# Tuning an antibody Fv against a HicB family protein

The target is a HicB family protein from Negativicutes: MKEDLQYYMSLPYREVIEADPSGGFVGHIAELPGCITQAETKTALLDLLDDAKEEWLAAALEDGVAIPEPARAEDYSGRFNLRLPKSLHKDLALTAKMEGVSLNQLAMCLIAGGLKASAAKQ

The starting Fv, with heavy chain (HC) and light chain (LC) each numbered sequentially: VH: QVQLVQSGAEVKKPGSSVKVSCKASGGTRSSPLISWVRQAPGQGLEYLGEVYIKRGITNYNKKFKGRVTITADKSTSTAYMELSSLRSEDTAVYYCARGAPSRNENPRDFAYWGQGTMVTVSS VL: DVVMTQSPLSLPVTLGQPASISCRSSQSLVGIFGITNLNWFQQRPGQSPRRLIYKASNRSSGVPDRFSGSGSGTDFTLKISRVEAEDVGVYYCMQNRTLQITFGQGTKLEIK

Backbone model:
Amino acid sequence: MKEDLQYYMSLPYREVIEADPSGGFVGHIAELPGCITQAETKTALLDLLDDAKEEWLAAALEDGVAIPEPARAEDYSGRFNLRLPKSLHKDLALTAKMEGVSLNQLAMCLIAGGLKASAAKQ
Amino acid sequence: QVQLVQSGAEVKKPGSSVKVSCKASGGTRSSPLISWVRQAPGQGLEYLGEVYIKRGITNYNKKFKGRVTITADKSTSTAYMELSSLRSEDTAVYYCARGAPSRNENPRDFAYWGQGTMVTVSS
Amino acid sequence: DVVMTQSPLSLPVTLGQPASISCRSSQSLVGIFGITNLNWFQQRPGQSPRRLIYKASNRSSGVPDRFSGSGSGTDFTLKISRVEAEDVGVYYCMQNRTLQITFGQGTKLEIK
């Protein structure tokens, strides 16, 4: 069964916004190549990004090409293998012991914190 | 088929205003971005501004902000450009333009142009 | 504003010979995703402009393959491999990297 425009419009595509040094703002949809727009204000940009997304998706459906979908949490197992320098592994293990948590629990908290800090700086 | 049809030629006196229309038609699902460009006789092309017909959202060339007003009527898919306080230097052909209705093209990659509207400003 | 400078401004060419038009921008036209925001237009006498090239190197539908665009960053070239009589007109480059869209001065191509 083919998905329609309404289905894709409901998906949580990521809207990326940047200030332009020449003035105004540029925005794009991360998962949709070439889905880009510009405006003088962020408010106008968000409206125009939604319109650009709709136009992009409608054209893709008309052309019959595959449409990228945003990543979903259920696409990931939550497991991966991490290799660490021995000194970092020791520090992590000792810190986990001092805090009374598992090494896995401490690593998860540090990763979550690091991701938040990275997003805040962007 | 994408088509941009503009209103007819105008003769105006200095100090007055002119309003040029551009009707967009053809195979697009959403209302287009319409841009305005002018060309004085024997001169190059000069960008004036733009309007997203669906939302009425505009951007202007800073040189003309204050004298140019660009509007849209969504129900007729028509953009309007009004230039006020006309001077003889505003004598030009005024074009509207838009991008292709393709996900691979920028709406400001002017793939389609109107036929042009001659505006003559003389005493 | 981004200044667009074309050369030459006048280009007399013999039929069947190649032609080359240069366009230089005062700043890089490379935007998000590495896309180069440069267009080339042809304006035949008495006609509206016609897009030839978009994104520096992509030929528009219906444009003969004797037209090609190249360049990146700030230096761009439009080439016509074999000039034909119908190629007479003025050629413009345009940047849309910024909302303050600007054009080059134009290059008038004439047949000798």
């Amino acid at each position: 069964m083919k998905e329609d425009l309404q289905y894709y419009m409901s998906l949580p595509y990521r809207e990326v916004i940047e200030a332009d040094p020449s003035g105004g703002f540029v925005g794009h949809i991360a998962e949709l190549p070439g889905c880009i727009t510009q405006a003088e204000t962020k408010t106008a940009l968000l409206d125009l990004l939604d319109d650009a997304k709709e136009e992009w998706l409608a054209a893709a459906l008309e052309d019959g090409v595959a449409i990228p979908e945003p990543a979903r949490a259920e696409d990931y197992s939550g497991r991966f293998n991490l290799r660490l320098p021995k000194s970092l592994h020791k520090d992590l293990a000792l810190t986990a012991k001092m805090e009374g948590v598992s090494l896995n629990q401490l690593a998860m908290c540090l990763i979550a914190g690091g991701l938040k800090a990275s997003a805040a700086k962007q | 088929q994408v088509q941009l049809v503009q209103s007819g030629a105008e003769v105006k006196k200095p100090g007055s205003s002119v309003k040029v229309s551009c009707k967009a038609s053809g195979g697009t699902r959403s209302s287009p971005l319409i841009s305005w460009v002018r060309q004085a006789p024997g001169q190059g092309l000069e960008y004036l501004g733009e309007v997203y017909i669906k939302r009425g959202i505009t951007n202007y060339n800073k040189k003309f902000k204050g004298r140019v007003t660009i509007t849209a009527d969504k129900s007729t898919s028509t953009a309007y450009m009004e230039l006020s306080s006309l001077r003889s230097e505003d004598t030009a052909v005024y074009y509207c333009a838009r991008g292709a209705p393709s996900r691979n093209e920028n709406p400001r990659d002017f793939a389609y142009w109107g036929q042009g509207t001659m505006v003559t400003v003389s005493s | 504003d981004v200044v667009m400078t074309q050369s030459p401004l006048s280009l007399p060419v013999t039929l069947g010979q190649p032609a080359s038009i240069s366009c230089r921008s005062s700043q890089s036209l490379v935007g998000i995703f590495g896309i180069t925001n440069l267009n080339w237009f042809q304006q035949r006498p008495g006609q509206s402009p016609r897009r030839l090239i978009y994104k520096a190197s992509n030929r528009s539908s219906g444009v003969p393959d004797r037209f090609s665009g190249s360049g990146s960053g700030t230096d761009f070239t439009l080439k016509i491999s074999r000039v034909e009589a119908e190629d007479v007109g003025v050629y413009y480059c345009m940047q849309n990297r910024t909302l303050q869209i600007t054009f080059g001065q134009g290059t008038k191509l004439e047949i000798k």

Every structure here, and every gain, loss or tie, is computed rather than measured.

## Trial 1: LC I35M

LC I35, in CDR-L1, only grazes target I36. What does a longer, more flexible methionine do here?

Result: Predicted binding is about the same, so the starting design remains the baseline, the best design so far. Methionine also just grazes target I36, apparently gaining nothing from its reach, and HC R55 stops packing against target D51.

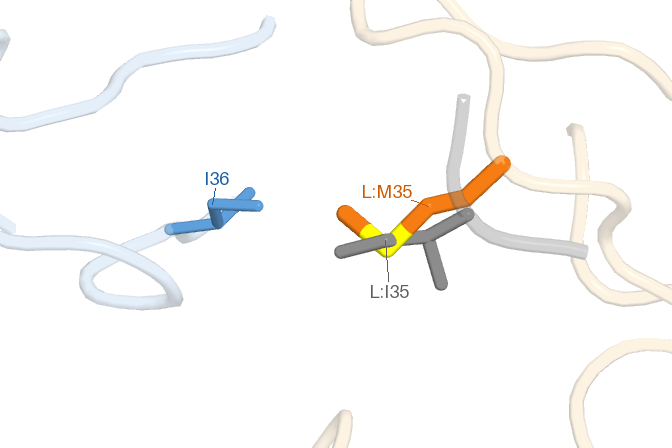
LC I35M beside target I36, with the old side chain gray, the new one orange and target residues blue. Here and below, any dashes link polar atoms that lie close in one sampled model; the text follows the consensus of the predictions, so the two can differ.

## Trial 2: HC R29T

HC R29, in CDR-H1, has no stable contact with the target. How does a short, neutral threonine compare?

Result: The substitution leaves predicted binding essentially unchanged and is not kept. Threonine rests against target E55 while LC I32 loses target V26, changes that may offset each other.

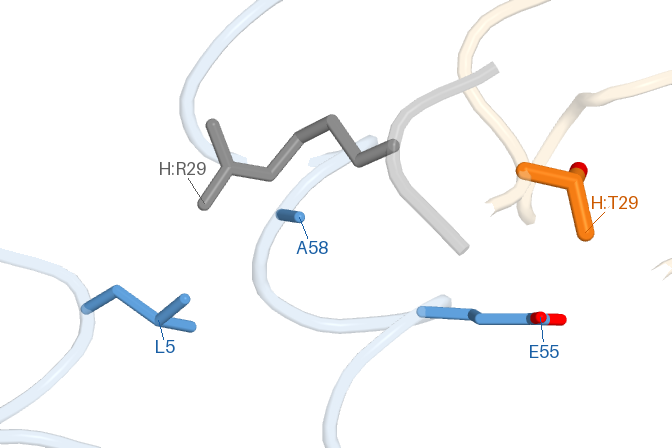
HC R29T with target L5, E55 and A58.

## Trial 3: HC I57R

In CDR-H2, HC I57 lies against target A44 and L48. What happens when it becomes arginine?

Result: Arginine is predicted to weaken binding, and the baseline stands. No reliable pose emerges, so the new contacts are unknown. A charged group plausibly suits this nonpolar patch of helix poorly.

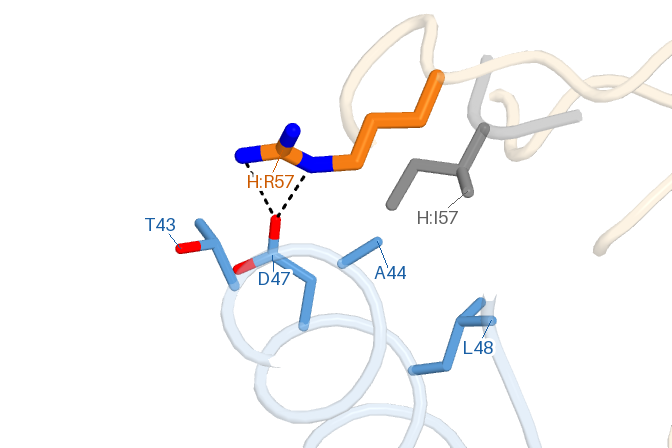
HC I57R with target T43, A44, D47 and L48.

## Trial 4: HC R103V

HC R103, in CDR-H3, leans on target W56. What follows from a compact, hydrophobic valine?

Result: Predicted binding holds level, and arginine stays. Valine touches target W56, A59 and A60, which suggests that the patch accepts a small nonpolar residue without preferring it.

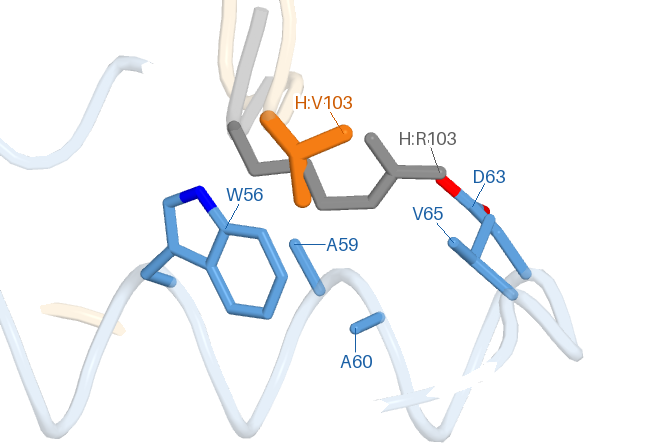
HC R103V with target W56, A59, A60, D63 and V65.

## Trial 5: HC R29M/R108T

HC R29 has no steady partner, and HC R108 in CDR-H3 merely brushes target Q38. What if they become methionine and threonine, removing two positive charges?

Result: The pair is predicted to weaken binding and is dropped. The variant cannot be placed on the target with confidence, so contacts offer no explanation, and this trial cannot separate the two substitutions.

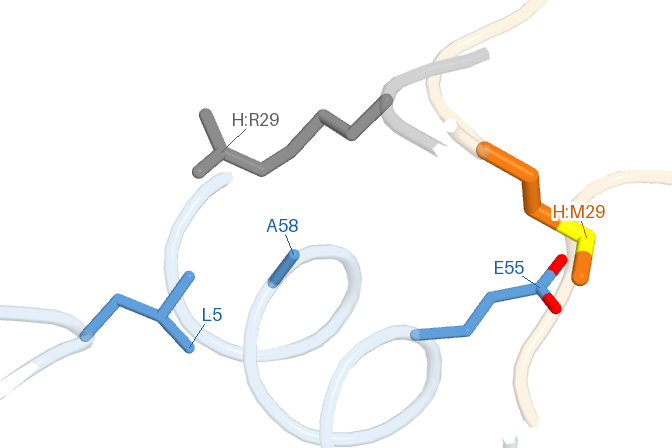
HC R29M, laid onto the baseline pose, with target L5, E55 and A58.

## Trial 6: HC R108S

Now only HC R108 changes, with its faint contact to target Q38. How does a small, polar serine fare?

Result: Serine is predicted to weaken binding, so arginine remains. Again there is no trustworthy pose. Both variants lacking HC R108 fall behind, hinting that it supports the loop's shape or supplies useful charge near an acidic target.

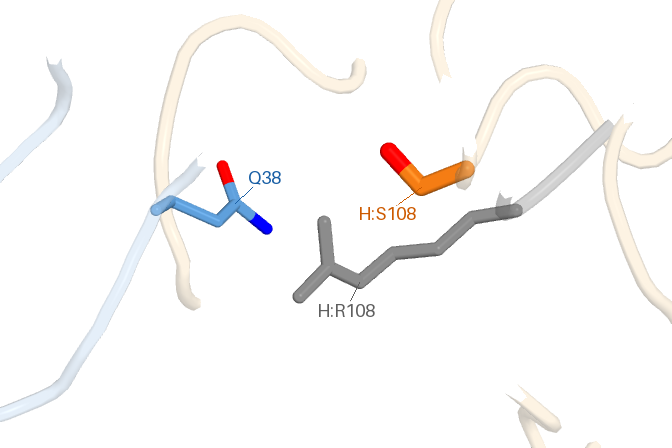
HC R108S with target Q38.

## Trial 7: HC E105F

HC E105, in CDR-H3, makes no lasting contact. What comes of exchanging its carboxylate for an aromatic ring?

Result: The substitution is predicted to strengthen binding and enters the baseline. HC F105 forms a backbone-to-backbone hydrogen bond with target G34, HC R103 gains a salt bridge to target D63, and LC I32 meets target I36. A backbone bond needs no ring, so the benefit may come from a resettled loop or from removing a negative charge.

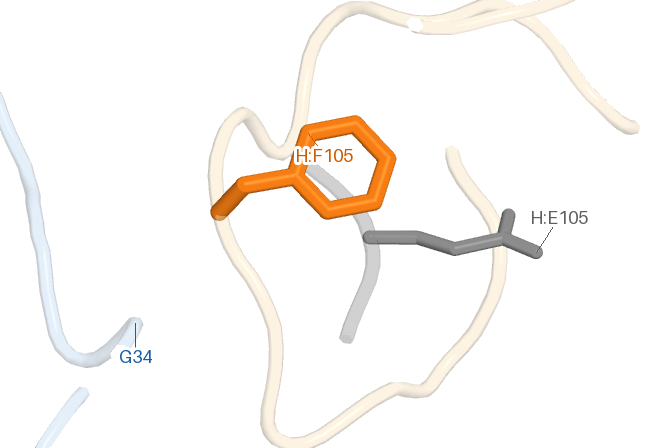
HC E105F with target G34, the earlier binder laid onto the variant's pose.

## Trial 8: HC R103Y

HC R103 now covers target W56, A59, A60 and V65, with a backbone hydrogen bond to W56 and a salt bridge to D63. How does tyrosine compare?

Result: Tyrosine is predicted to weaken binding and is set aside. It touches target W56 and A59 and hydrogen-bonds to D63, but loses A60, V65 and the charge pairing. Arginine probably fits because it combines a flexible nonpolar stem with a charged tip. Valine's earlier tie came before the baseline had this salt bridge.

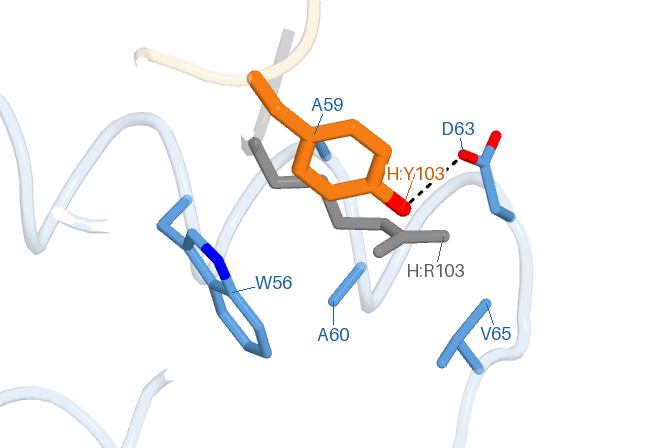
HC R103Y with target W56, A59, A60, D63 and V65.

## Trial 9: HC Y52I/F105Y

HC Y52 in CDR-H2 sits against target L48, while HC F105 bonds through its backbone to target G34. What if the first becomes isoleucine and the second gains a hydroxyl?

Result: Together they are predicted to weaken binding, and neither is kept. The pose shifts: HC I52 retains target L48, but HC Y105 lies against target A52 and E55. HC R55 loses target D51 and HC I57 loses target L48. These losses may outweigh new contacts from HC R108 to target Q38 and LC F33 to target V26.

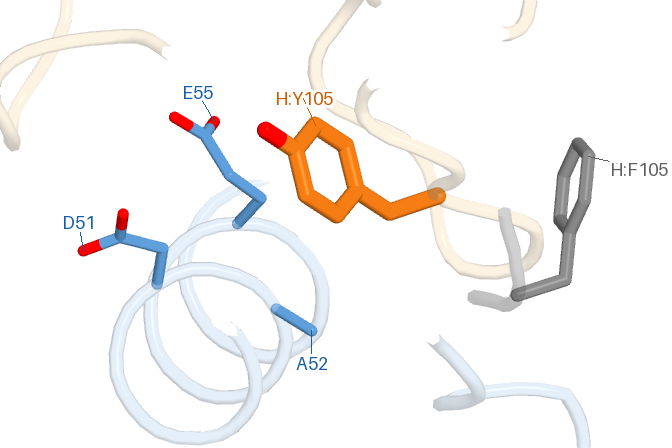
HC F105Y with target D51, A52 and E55, the earlier binder laid onto the variant's pose.

## Trial 10: HC S102G/LC F33Q

HC S102 in CDR-H3 has no regular partner, and LC F33 in CDR-L1 presses against target H28 and I36. What do glycine and glutamine do in their places?

Result: This pair is predicted to strengthen binding, and both carry forward. LC Q33 keeps target I36 and hydrogen-bonds to the backbone of target G34, while HC G102 skims target E55, W56 and A59. HC L33 and Y52 gain packing along the target helix, though HC R55 loses target D51 and HC I57 loses target L48. The amide's hydrogen bond or glycine's flexibility could be responsible; neither is tested alone.

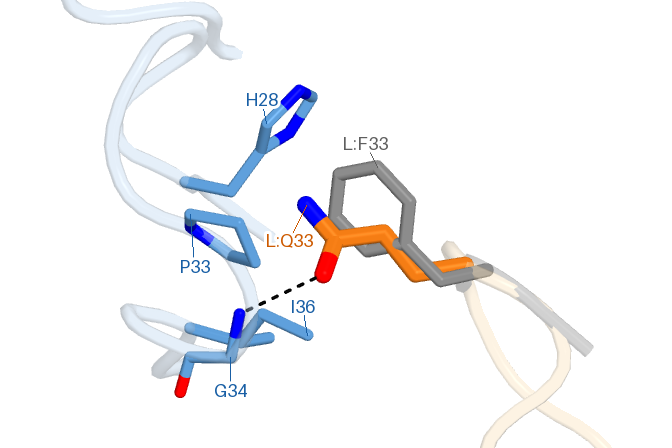
LC F33Q with target H28, P33, G34 and I36.

## Trial 11: HC R29H/I57M

In this baseline, HC R29 touches target A58 and HC I57 touches target A44. How do histidine and methionine compare?

Result: There is little change in predicted binding, and the baseline holds. HC H29 contacts target E54 and A58, and both it and HC S30 make backbone hydrogen bonds to target E55, while HC R103 loses its own to target W56. HC M57 keeps target A44, consistent with a preference for nonpolar side chains there.

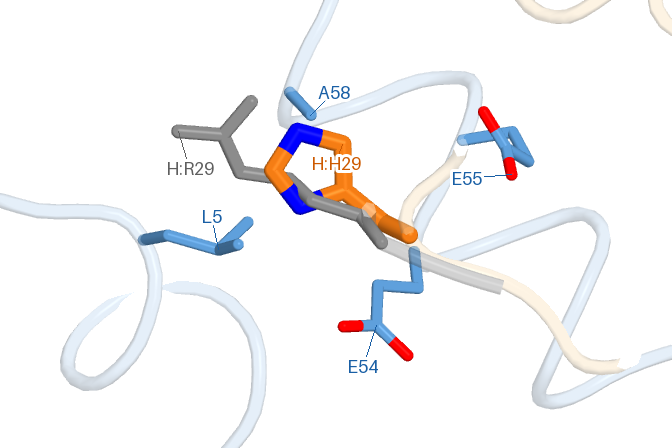
HC R29H with target L5, E54, E55 and A58.

## Trial 12: HC L33A

HC L33, in CDR-H1, rests on target L48. What happens when it is trimmed to alanine?

Result: Trimming is predicted to strengthen binding, and alanine joins the baseline. It has no steady contact itself, but HC R55 regains its salt bridge to target D51 and HC I57 returns to target L48. HC Y52 gives up target D47 and D51, and HC R108 gives up target Q38. Less bulk may let CDR-H2 settle more favorably against the helix.

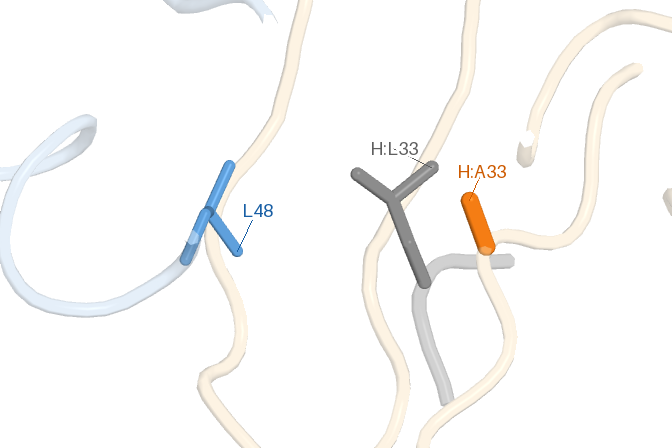
HC L33A with target L48.

## Trial 13: HC Y52L/LC L99Y

HC Y52 contacts target L48, and LC L99 in CDR-L3 lies along target Q38, A39 and E40. What if the two trade residue types?

Result: The swap is predicted to weaken binding greatly and is discarded. HC L52 touches target D47, L48 and D51, while LC Y99 keeps target A39 and E40 but loses Q38. HC K54 and R55 both lose their salt bridges to target D51, and HC I57 leaves target L48. New salt bridges from HC R29 and K54 apparently fail to compensate. Either substitution could be the cause.

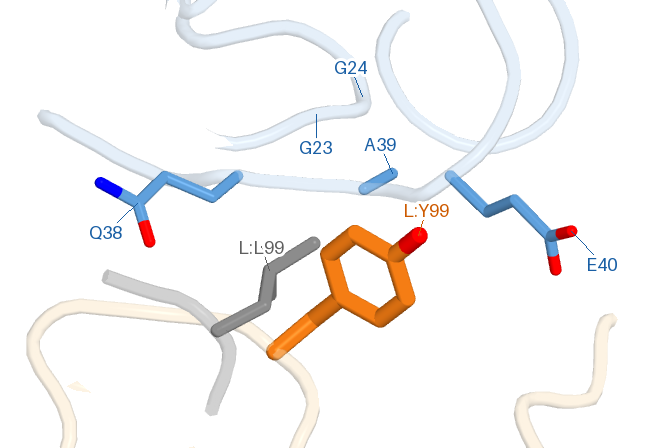
LC L99Y with target G23, G24, Q38, A39 and E40.

## Trial 14: HC S31R/P101H

HC S31 in CDR-H1 touches target D51, and HC P101 in CDR-H3 just reaches target E55. What do arginine and histidine bring to this acidic stretch?

Result: Binding is predicted to stay about level, so neither is adopted. HC R31 forms salt bridges with target D51 and E54, HC H101 hardly engages target E55, and HC R103 loses its backbone bond to target W56. The added ion pairs may only repay the cost of shedding water.

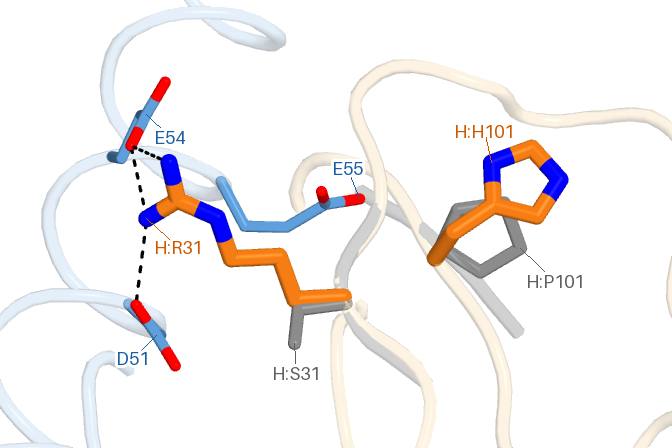
HC S31R/P101H with target D51, E54 and E55.

## Trial 15: LC N37F

LC N37, in CDR-L1, has no consistent contact. What difference does a large, nonpolar phenylalanine make?

Result: Hardly any in predicted binding, and the baseline is unchanged. LC F37 and I35 both pack against target I36, LC I32 reaches target G27, and LC Q33 hydrogen-bonds to target H28. These added contacts do not explain the tie.

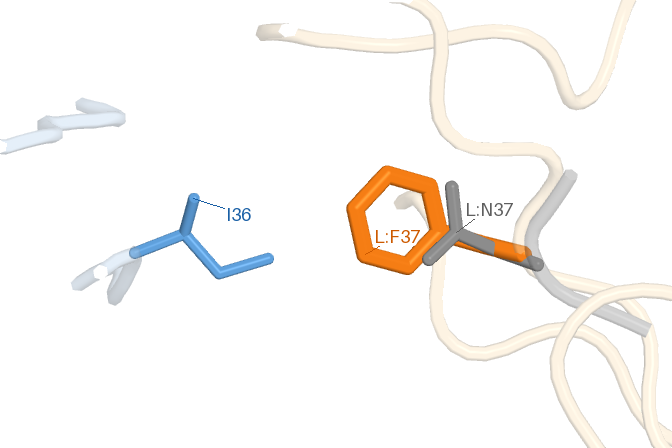
LC N37F with target I36.

## Trial 16: HC P101D/N106S

Within CDR-H3, HC P101 lightly touches target E55 and HC N106 has no steady partner. What follows when they become aspartate and serine?

Result: The two are predicted to strengthen binding and are kept. Neither new residue holds a target contact. Instead, target E55 gains a salt bridge from HC R29 and backbone hydrogen bonds from HC S30 and S31. HC G102 and R103 lose backbone bonds to target E55 and W56, and HC F105 loses target A52. The effect looks indirect, perhaps a change in CDR-H3 that lets CDR-H1 engage the helix.

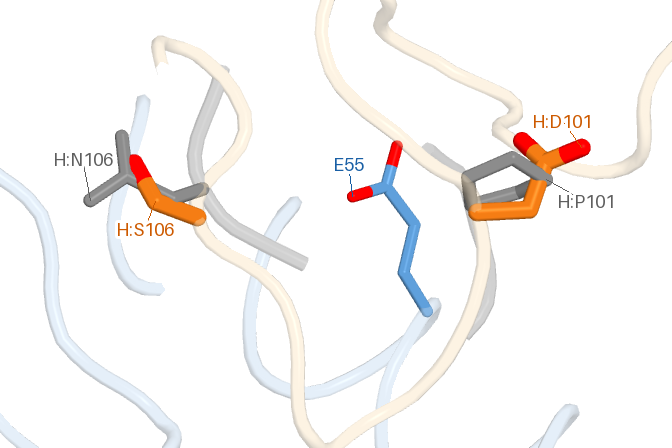
HC P101D/N106S with target E55.

## The design with HC L33A/P101D/S102G/E105F/N106S and LC F33Q

The best design overall combines trials 7, 10, 12 and 16, and is predicted to bind far more strongly than the start, with a confidently modelled interface.

Its sequence: VH: QVQLVQSGAEVKKPGSSVKVSCKASGGTRSSPAISWVRQAPGQGLEYLGEVYIKRGITNYNKKFKGRVTITADKSTSTAYMELSSLRSEDTAVYYCARGADGRNFSPRDFAYWGQGTMVTVSS VL: DVVMTQSPLSLPVTLGQPASISCRSSQSLVGIQGITNLNWFQQRPGQSPRRLIYKASNRSSGVPDRFSGSGSGTDFTLKISRVEAEDVGVYYCMQNRTLQITFGQGTKLEIK

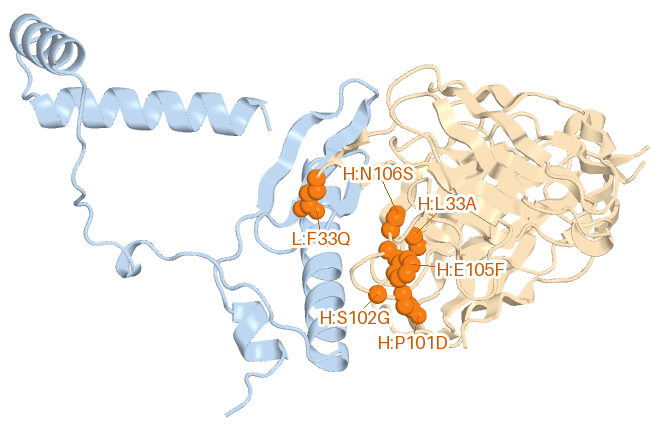
The whole final complex, with the target pale blue, the binder pale orange and side chains that differ from the start as orange spheres.

## What this target wants from a binder

The predictions favor positive charges and hydrogen-bond donors along the target's acidic helix. HC R55 pairs with target D47 and D51, HC K54 with target D51 and E54, and HC R29 with target E55, which also takes backbone bonds from HC S30 and S31. HC R103 offers a long stem for target W56, A59, A60 and V65, and a charge for target D63.

The helix's nonpolar patch favors a hydrophobic residue at HC 57, over target A44 and L48, with a small one at HC 33. Tyrosine is the safer choice at HC 52, although it is replaced only in paired substitutions.

On the light chain, the favored design places aliphatic LC I32 on target V26, H28 and I36, and LC L99 along target Q38 to E40. Polar links come from LC Q33 to the backbone of target G34, LC R97 to target D20, and the LC T98 backbone to target Q38.

The predictions disfavor arginine at HC 57, tyrosine at HC 103, small polar replacements for HC R108, and especially HC Y52L/LC L99Y. Extra contacts alone often leave predicted binding level, whereas several retained substitutions scarcely touch the target and seem to work by positioning their neighbors.